The starting design was a 63-residue minibinder that laid two strands, a loop and a helix against a patch of loops on its target, 1,4-dihydroxy-2-naphthoyl-CoA hydrolase. All structures and outcomes described here were computed, and none was measured.

Target sequence: MKLWKRETSLEQLNRAGDGCMVSHVGIEFTQLGEDFLEATMPVDSRTRQPFGLLHGGASVVLAESMGSMAGYLCSEGEQKVVGLEINANHLRAVFDGQVRGVCRALHVGRRHQVWQIEIFDPRDRLCCTSRLTTAVID

Starting binder sequence: MYIRVTVTDAQGQEYVQVHDVDPDDMSLAELQERHERFFREKYAKRGEGDLVRVKVEEIPDPR

Predicted starting complex, target first:
Amino acid sequence: MKLWKRETSLEQLNRAGDGCMVSHVGIEFTQLGEDFLEATMPVDSRTRQPFGLLHGGASVVLAESMGSMAGYLCSEGEQKVVGLEINANHLRAVFDGQVRGVCRALHVGRRHQVWQIEIFDPRDRLCCTSRLTTAVID
Amino acid sequence: MYIRVTVTDAQGQEYVQVHDVDPDDMSLAELQERHERFFREKYAKRGEGDLVRVKVEEIPDPR
Repeated sequence: MKLWKRETSLEQLNRAGDGCMVSHVGIEFTQLGEDFLEATMPVDSRTRQPFGLLHGGASVVLAESMGSMAGYLCSEGEQKVVGLEINANHLRAVFDGQVRGVCRALHVGRRHQVWQIEIFDPRDRLCCTSRLTTAVID
Repeated sequence: MYIRVTVTDAQGQEYVQVHDVDPDDMSLAELQERHERFFREKYAKRGEGDLVRVKVEEIPDPR
């Protein structure tokens, strides 16, 4: 069952991030499923913390970006979707390569949405789990 | 395993972080080499790459 109310493509999703933090940290949307969204983010000088590991905050940027986009895709017309709260648990250090995020809906209501974002290391092990609550504004 | 990473800069100032690392990801030797490479490159931007010292050591569970 298709979750999205808006028509889009990976090209359009990635173009939306041009000229801002999303493209600056190298986030790329790689799969638009019927009810999930996938994206990658590199582990490099843009996303590393002072000791050279993937910055926990960079993982949160990936999660926020994915959940906000998913929320927008579930909206229609002139509705806006804004982040209300995000939390994250950082479960594994990631040293190099890239991470892959998978965003799925926990709840899509008229005024609020809740998104689960799971982020995986280069060996496909869970390295961060995040929940984003978004508000739908008419 | 838990590791302590100690970085000593050209002025002798020490910076320390502790990490919980899956030993199946990297051995202690690989962690040492990776951190040395990272900090050498980082401090090279200041012309101090050869002056930075990095020590990675396994430590007991700090709990």

The binder gathered around two of the target's aromatic rings. Target Phe51 was surrounded by Val5, Val7, Tyr15 and Gln17 from the strands and by Phe38 and Phe39 from the helix. Target Phe95 lay against the binder's Val21, Met26, Leu31 and Arg34. Nearby, the binder's loop residues Asp22 and Asp25 formed salt bridges with a cluster of target arginines: Arg92, Arg123 and Arg125.

Each variant was made from the best design up to that point, called the baseline, and compared with it.

## Variant 1: Phe38→Gly

With Phe38→Gly installed, the design was predicted to be a far inferior binder. On the binder's helix, Phe38 had covered target Pro50, Phe51 and Gly52. With glycine there, the binder had no reliable placement on the target, so no new contacts could be read. Glycine removes the whole side chain and tends to loosen helices, and either effect could have contributed.

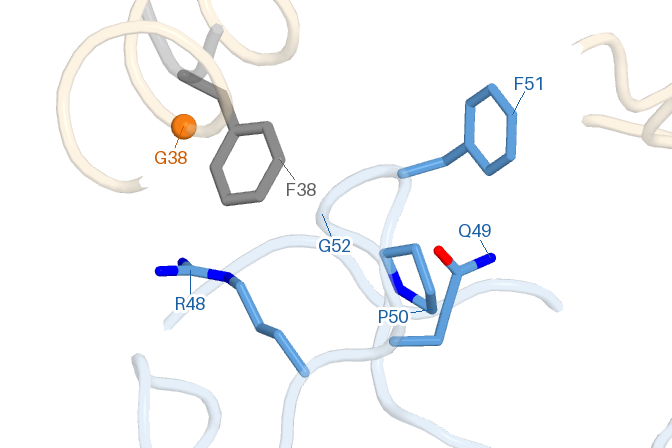
Phe38→Gly beside target Pro50, Phe51 and Gly52, with the old side chain in gray, the new residue in orange and the target's residues in blue. These views use one predicted model apiece and draw its polar contacts as dashes; the text counts only contacts that most of the models share.

## Variant 2: Phe38→Glu

Predicted binding after Phe38→Glu was much worse than that of the baseline. Once again, the complex could not be modelled with confidence. Glutamate is comfortable in a helix, so the likelier problem was the exchange of a broad nonpolar ring for a charge against the target's Pro50 and Phe51.

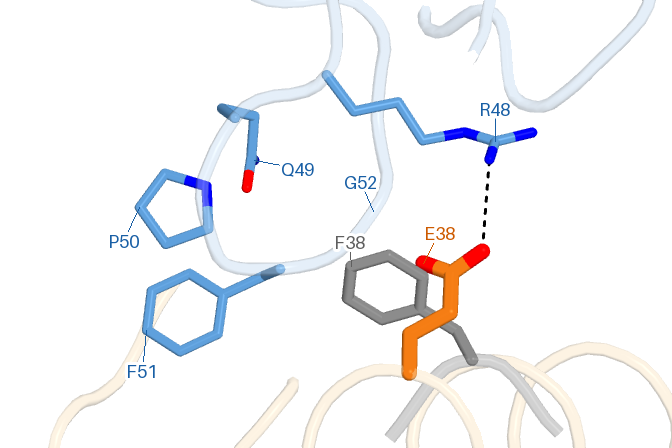
Phe38→Glu near target Pro50, Phe51 and Gly52.

## Variant 3: His35→Phe

His35→Phe pushed predicted binding upward. One helical turn from Phe38, the histidine had only grazed target Phe51, Leu53 and Phe95, whereas phenylalanine settled against them all. A slightly larger, nonpolar ring probably suited this greasy gap better.

Elsewhere, binder Asp24 lost a backbone hydrogen bond to target Arg123, and binder Asp25 was no longer close to the like charge of target Asp121. Phe35 went into the baseline.

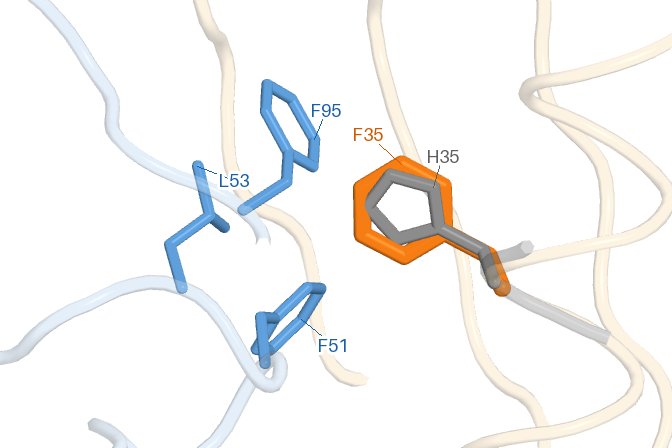
His35→Phe among target Phe51, Leu53 and Phe95.

## Variant 4: Gln17→Trp + Arg34→Tyr

For the modelled complex, Gln17→Trp + Arg34→Tyr was a strongly affinity-reducing change. Gln17, on the second strand, had hydrogen-bonded to target Gln49 and leaned on Phe51. Arg34, on the helix, had made a salt bridge with target Asp96 and engaged both the ring and the backbone of Phe95, though it sat near the positive charge of target Arg48. The variant gave no dependable binding arrangement, and the blame could not be divided between the swaps.

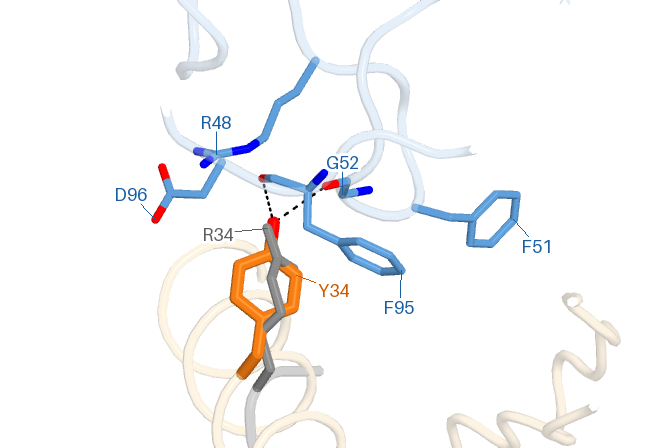
The Arg34→Tyr swap with target Arg48, Phe95 and Asp96.

## Variant 5: Phe35→Ile

Consider Phe35→Ile: relative to the baseline, predicted affinity was sharply lowered. The ring had reached target Phe51, Leu53 and Phe95, and without it the binder's position became uncertain. Isoleucine is also hydrophobic, but it is shorter and branches near the backbone. Shape therefore seemed to matter here as well as greasiness.

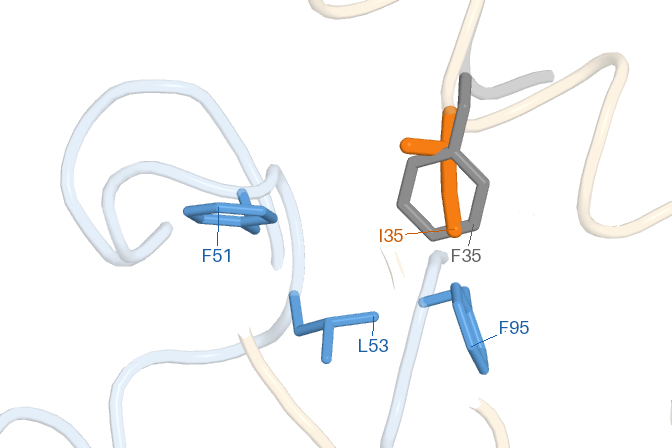
Phe35→Ile with target Phe51, Leu53 and Phe95.

## Variant 6: Tyr2→Phe + Val21→Ile

With Tyr2→Phe + Val21→Ile in place, the design was predicted to be a superior binder. Position 2, on the first strand, made no lasting contact with the target in either form. Position 21, on the second, rested against target Phe95 both before and after, while binder Phe35 lost touch with target Leu53.

Isoleucine keeps valine's strand-friendly branching and adds a carbon, which may have tightened the fit. The contacts showed no clear cause, however, and neither swap was tested alone. Both were carried forward.

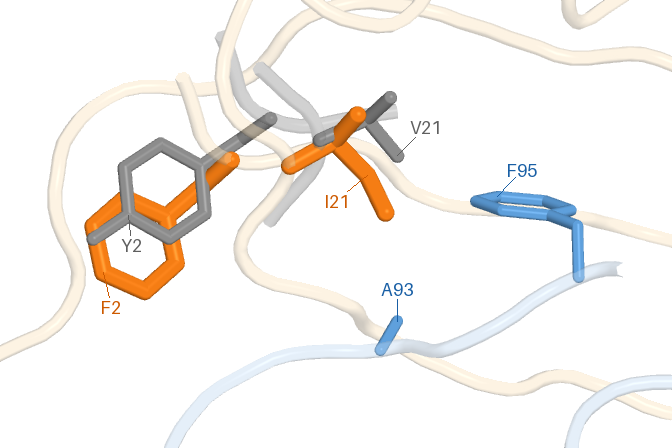
Val21→Ile and Tyr2→Phe, shown with target Ala93 and Phe95.

## Variant 7: Gln17→Asp

After Gln17→Asp, computed binding was worse than the baseline's. The new residue still touched target Phe51, but the hydrogen bond to target Gln49 was gone. Aspartate is shorter than glutamine and has no side-chain hydrogen to donate. It probably could not make the same link, and it also placed a charge beside a nonpolar ring.

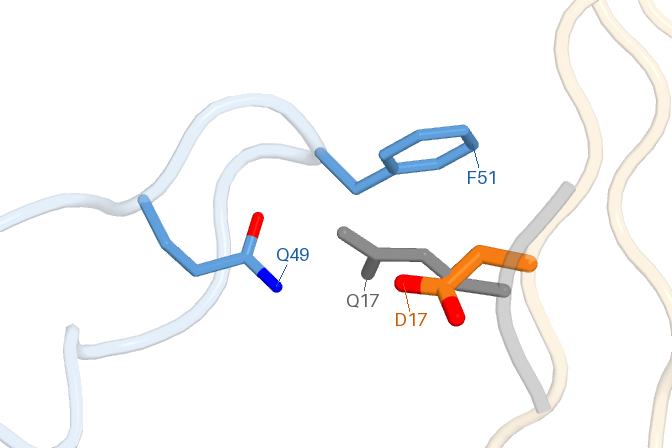
Gln17→Asp next to target Gln49 and Phe51.

## Variant 8: Gln17→Asp + Arg34→Tyr

Together, Gln17→Asp + Arg34→Tyr drove predicted binding steeply downward. Asp17 again missed target Gln49. Tyr34 lay against target Phe95 and hydrogen-bonded to the backbone of Gly52, but gave up arginine's salt bridge to Asp96 and its bond to the Phe95 backbone. Binder Asp25 also returned to the neighborhood of target Asp121.

Because this fared worse than Asp17 alone, tyrosine appeared to add a cost of its own in this setting, perhaps by leaving Asp96 without a partner.

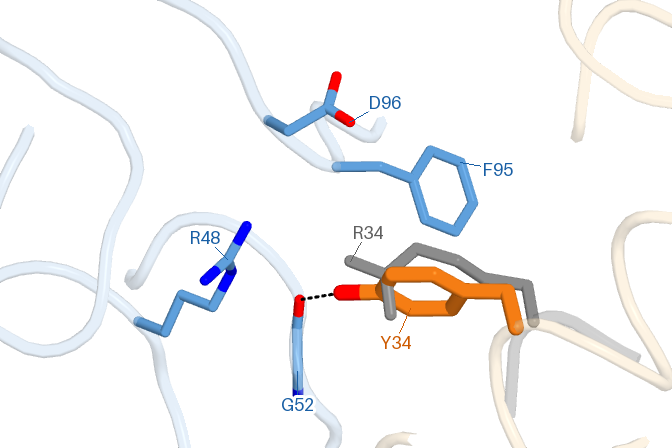
The Arg34→Tyr swap with target Gly52, Phe95 and Asp96.

## Variant 9: Phe35→Tyr

In the modelled complex, Phe35→Tyr was roughly affinity-neutral. Tyrosine met target Phe51 and Phe95 just as phenylalanine had, and its hydroxyl found no hydrogen-bond partner on the target. The shared ring was apparently doing the work. The baseline kept Phe35.

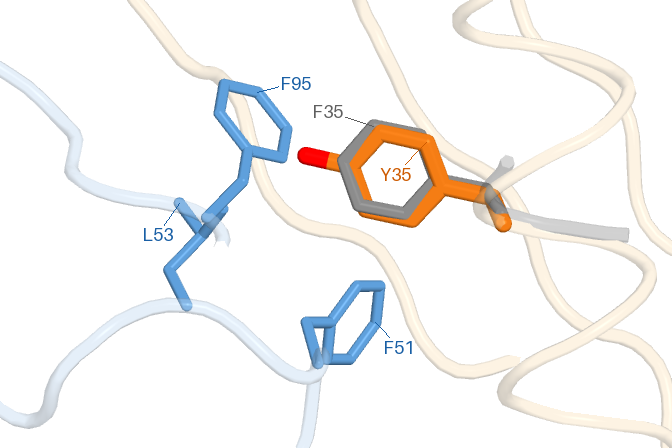
Phe35→Tyr with target Phe51, Leu53 and Phe95.

## Variant 10: Arg34→Trp

Take Arg34→Trp, which greatly raised predicted affinity over the baseline. Arginine had offered a salt bridge to target Asp96 and a hydrogen bond to the Phe95 backbone, at the price of sitting near target Arg48. Tryptophan spread over Gly52, Phe95 and Asp96 and formed a hydrogen bond to Asp96.

The indole ring combines a wide, flat face with an NH donor. It plausibly won by burying more surface and removing the charge repulsion while still giving Asp96 a partner, which Tyr34 had not done. Trp34 joined the baseline.

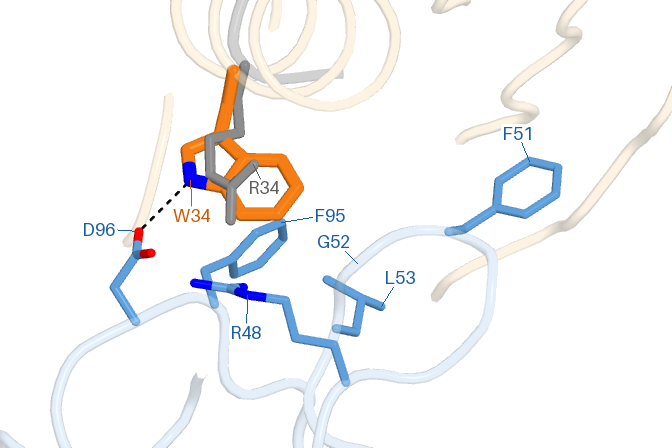
Arg34→Trp among target Arg48, Gly52, Phe95 and Asp96.

## Variant 11: Trp34→Phe

With Trp34→Phe, the design was expected to be an inferior binder. The smaller ring still covered target Gly52 and Phe95, but neither touched Asp96 nor bonded to it. Binder Phe38 picked up a contact with target Pro50, which did not make up the difference. The result supported the idea that tryptophan's reach and donor group mattered beyond its aromatic character.

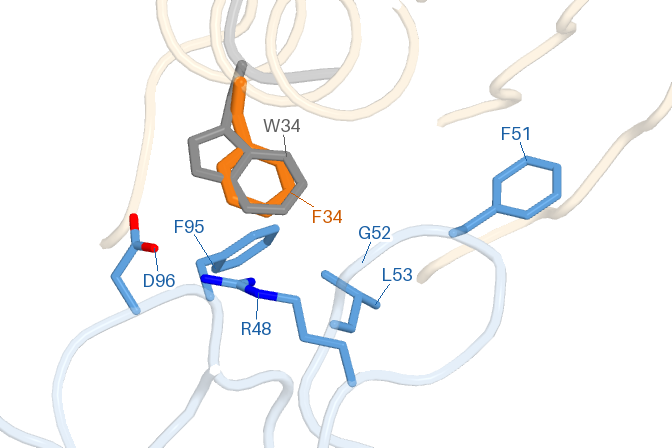
Trp34→Phe with target Gly52, Phe95 and Asp96.

## Variant 12: Phe38→Tyr + Phe39→Met

Predicted binding after Phe38→Tyr + Phe39→Met was about on par with the baseline. Tyr38 held on to target Phe51 and Gly52 and also reached Arg48. Next door on the helix, Met39 took over phenylalanine's contact with target Phe51.

A retained ring and a flexible nonpolar chain seemed to preserve the packing, although a gain from one swap could have masked a loss from the other. Neither was kept.

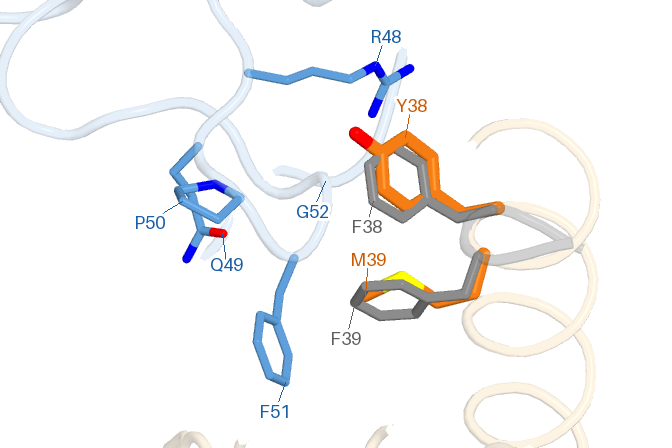
Phe38→Tyr and Phe39→Met near target Arg48, Phe51 and Gly52.

## Variant 13: Phe35→Met + Phe39→Trp

Phe35→Met + Phe39→Trp sent computed binding a long way down. Phe35 had been resting on target Phe95, but methionine only brushed Phe51, Leu53 and Phe95. Trp39 kept the contact with target Phe51 and added Pro50, while binder Asp25 came close to target Asp121.

The loose fit at position 35 was one plausible cause. Tryptophan's bulk at 39 could equally have disturbed its neighbors, and this variant could not separate the two.

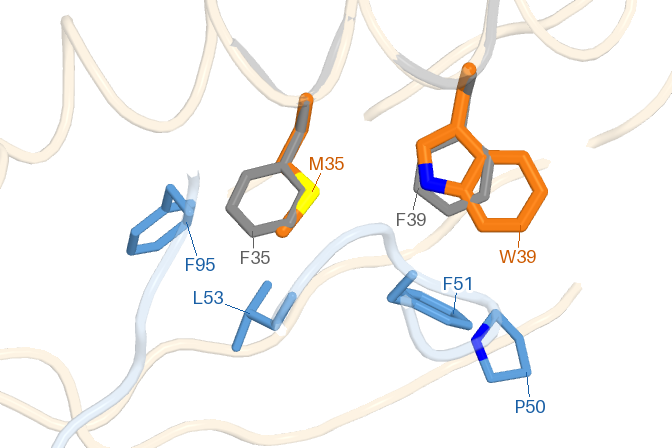
Phe35→Met and Phe39→Trp with target Pro50, Phe51, Leu53 and Phe95.

## Variant 14: Phe39→Tyr

For the predicted complex, Phe39→Tyr was a severely affinity-reducing change. Tyrosine made only glancing contact with target Phe51, where phenylalanine had sat firmly. The binder's Val5, Val7 and Tyr15 all lost hold of that ring too, and its Asp25 moved near target Asp121.

A single hydroxyl thus appeared to upset the pocket around Phe51, perhaps because a polar tip had no place in that nonpolar cluster. The same addition had been harmless at position 35, a reminder that a conservative swap depends on its surroundings.

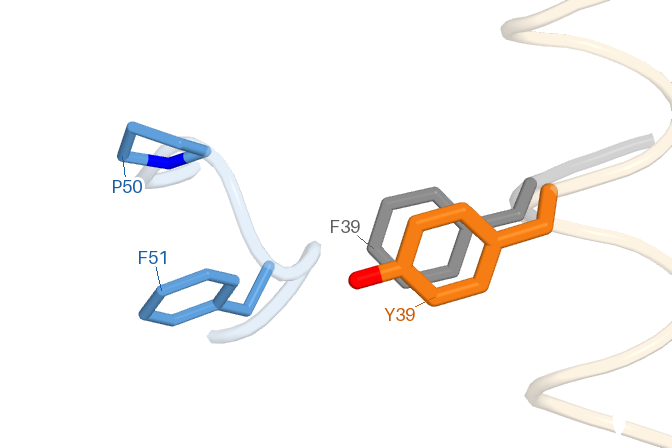
Phe39→Tyr beside target Pro50 and Phe51.

## Variant 15: Phe38→Leu

Consider Phe38→Leu, for which predicted affinity fell far below the baseline. Leucine stayed against target Gly52 but no longer reached Phe51. Binder Trp34 gained a contact with target Leu53, without rescuing the design. Leucine is both nonpolar and well suited to helices, so the loss pointed to a need for the ring's length and flat face.

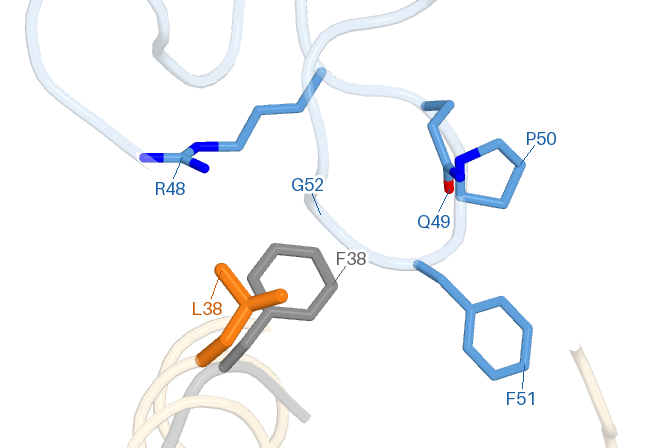
Phe38→Leu near target Pro50, Phe51 and Gly52.

## Variant 16: Phe35→Leu

Carrying Phe35→Leu, the design was predicted to be a much poorer binder. Leucine let go of target Phe95 and only skimmed Phe51. Binder Trp34 now touched target Arg48, and binder Asp25 again sat near target Asp121. As with isoleucine, a compact aliphatic side chain seemed unable to fill the space between the target's two rings.

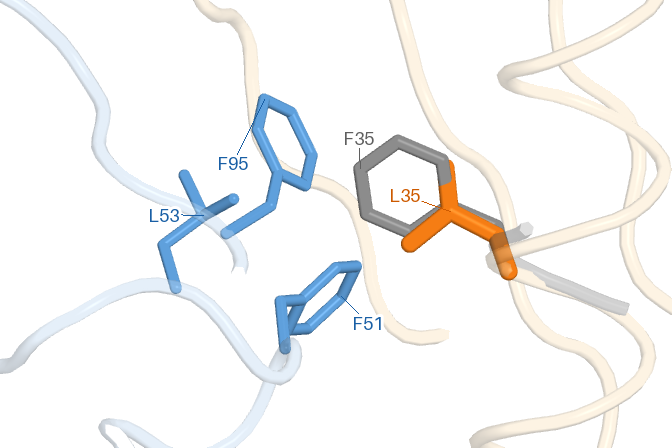
Phe35→Leu with target Phe51, Leu53 and Phe95.

## Variant 17: Phe38→Met

Modelled binding after Phe38→Met was worse than that of the baseline. Methionine kept target Gly52 and reached Arg48, but lost Phe51, while binder Trp34 gained target Leu53. The penalty was milder than with leucine, possibly because the longer chain found some extra surface. Neither residue replaced the ring's contact with Phe51.

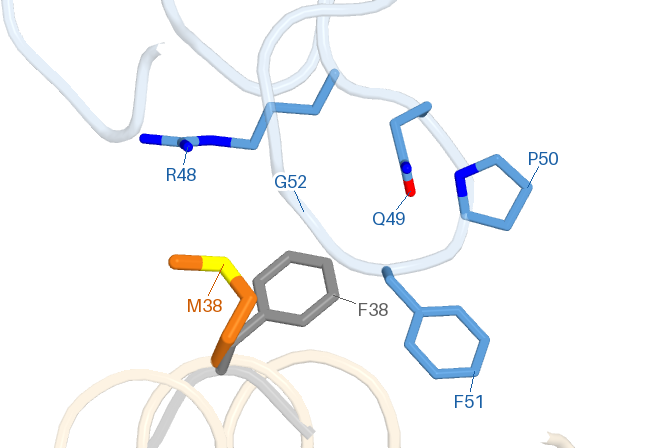
Phe38→Met with target Arg48, Phe51 and Gly52.

## Variant 18: Asp25→Trp + Phe39→Ile

Asp25→Trp + Phe39→Ile moved predicted binding downward. In the binder's loop, Asp25 had formed salt bridges with target Arg92, Arg123 and Arg125, and tryptophan traded these for packing against Phe95 and Arg123. Ile39 made only faint contact with target Pro50 and Phe51.

Binder Trp34 and Phe38 gained contacts with target Leu53 and Arg48, respectively. Either the lost charge pairing or the looser grip on Phe51 could have outweighed those additions.

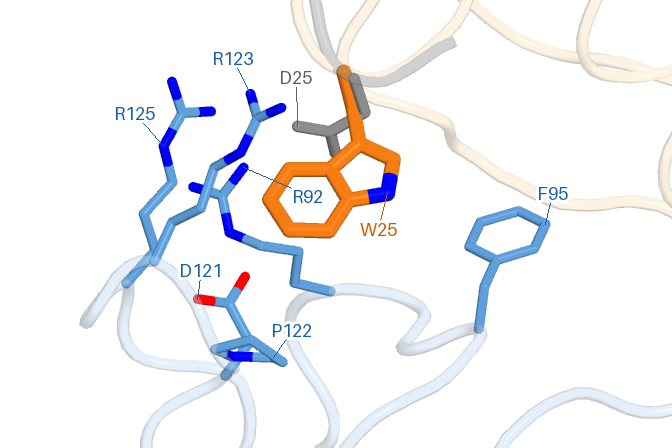
The Asp25→Trp swap with target Arg92, Phe95, Arg123 and Arg125.

## The best design and what the target wants

The best design was variant 10, which carried Tyr2→Phe + Val21→Ile + Arg34→Trp + His35→Phe relative to the start. It was predicted to bind far better than the starting design, and its interface was modelled with confidence.

Final binder sequence: MFIRVTVTDAQGQEYVQVHDIDPDDMSLAELQEWFERFFREKYAKRGEGDLVRVKVEEIPDPR

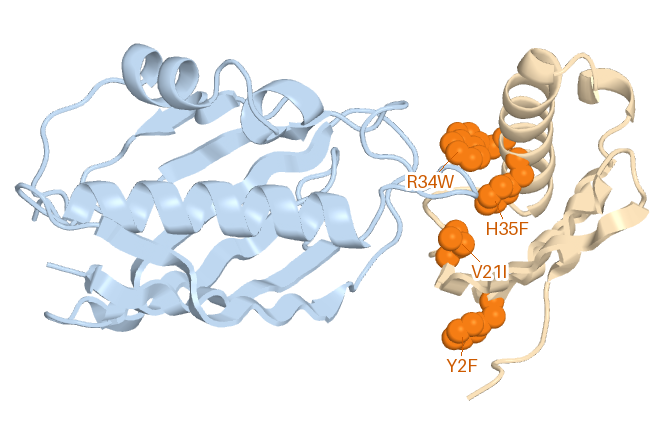
The whole final complex, with the target in pale blue, the binder in pale orange and the side chains that differ from the start as orange spheres.

The predictions favored a binder that enclosed target Phe51 and Phe95, with four positions on its helix proving especially sensitive. Position 34 did best with tryptophan, which covered Gly52 and Phe95 while hydrogen-bonding to Asp96. Position 35 called for phenylalanine or tyrosine. Position 38 favored a ring spanning Phe51 and Gly52, and position 39 favored phenylalanine against Phe51. Tyr38 and Met39 were tolerated as a pair.

Around that core, the predictions favored keeping Gln17 for its hydrogen bond to target Gln49. Ile21 against target Phe95 was supported only together with Phe2. The binder's Val5, Val7 and Tyr15 completed the pocket for Phe51, and its Asp22 and Asp25 matched the target's arginine cluster, though none of these was tested alone.

The swaps to avoid, by these predictions, were aliphatic side chains in place of the rings at 35 and 38, glycine or glutamate at 38, tyrosine at 39, aspartate at 17, and smaller rings at 34 that left target Asp96 unpartnered.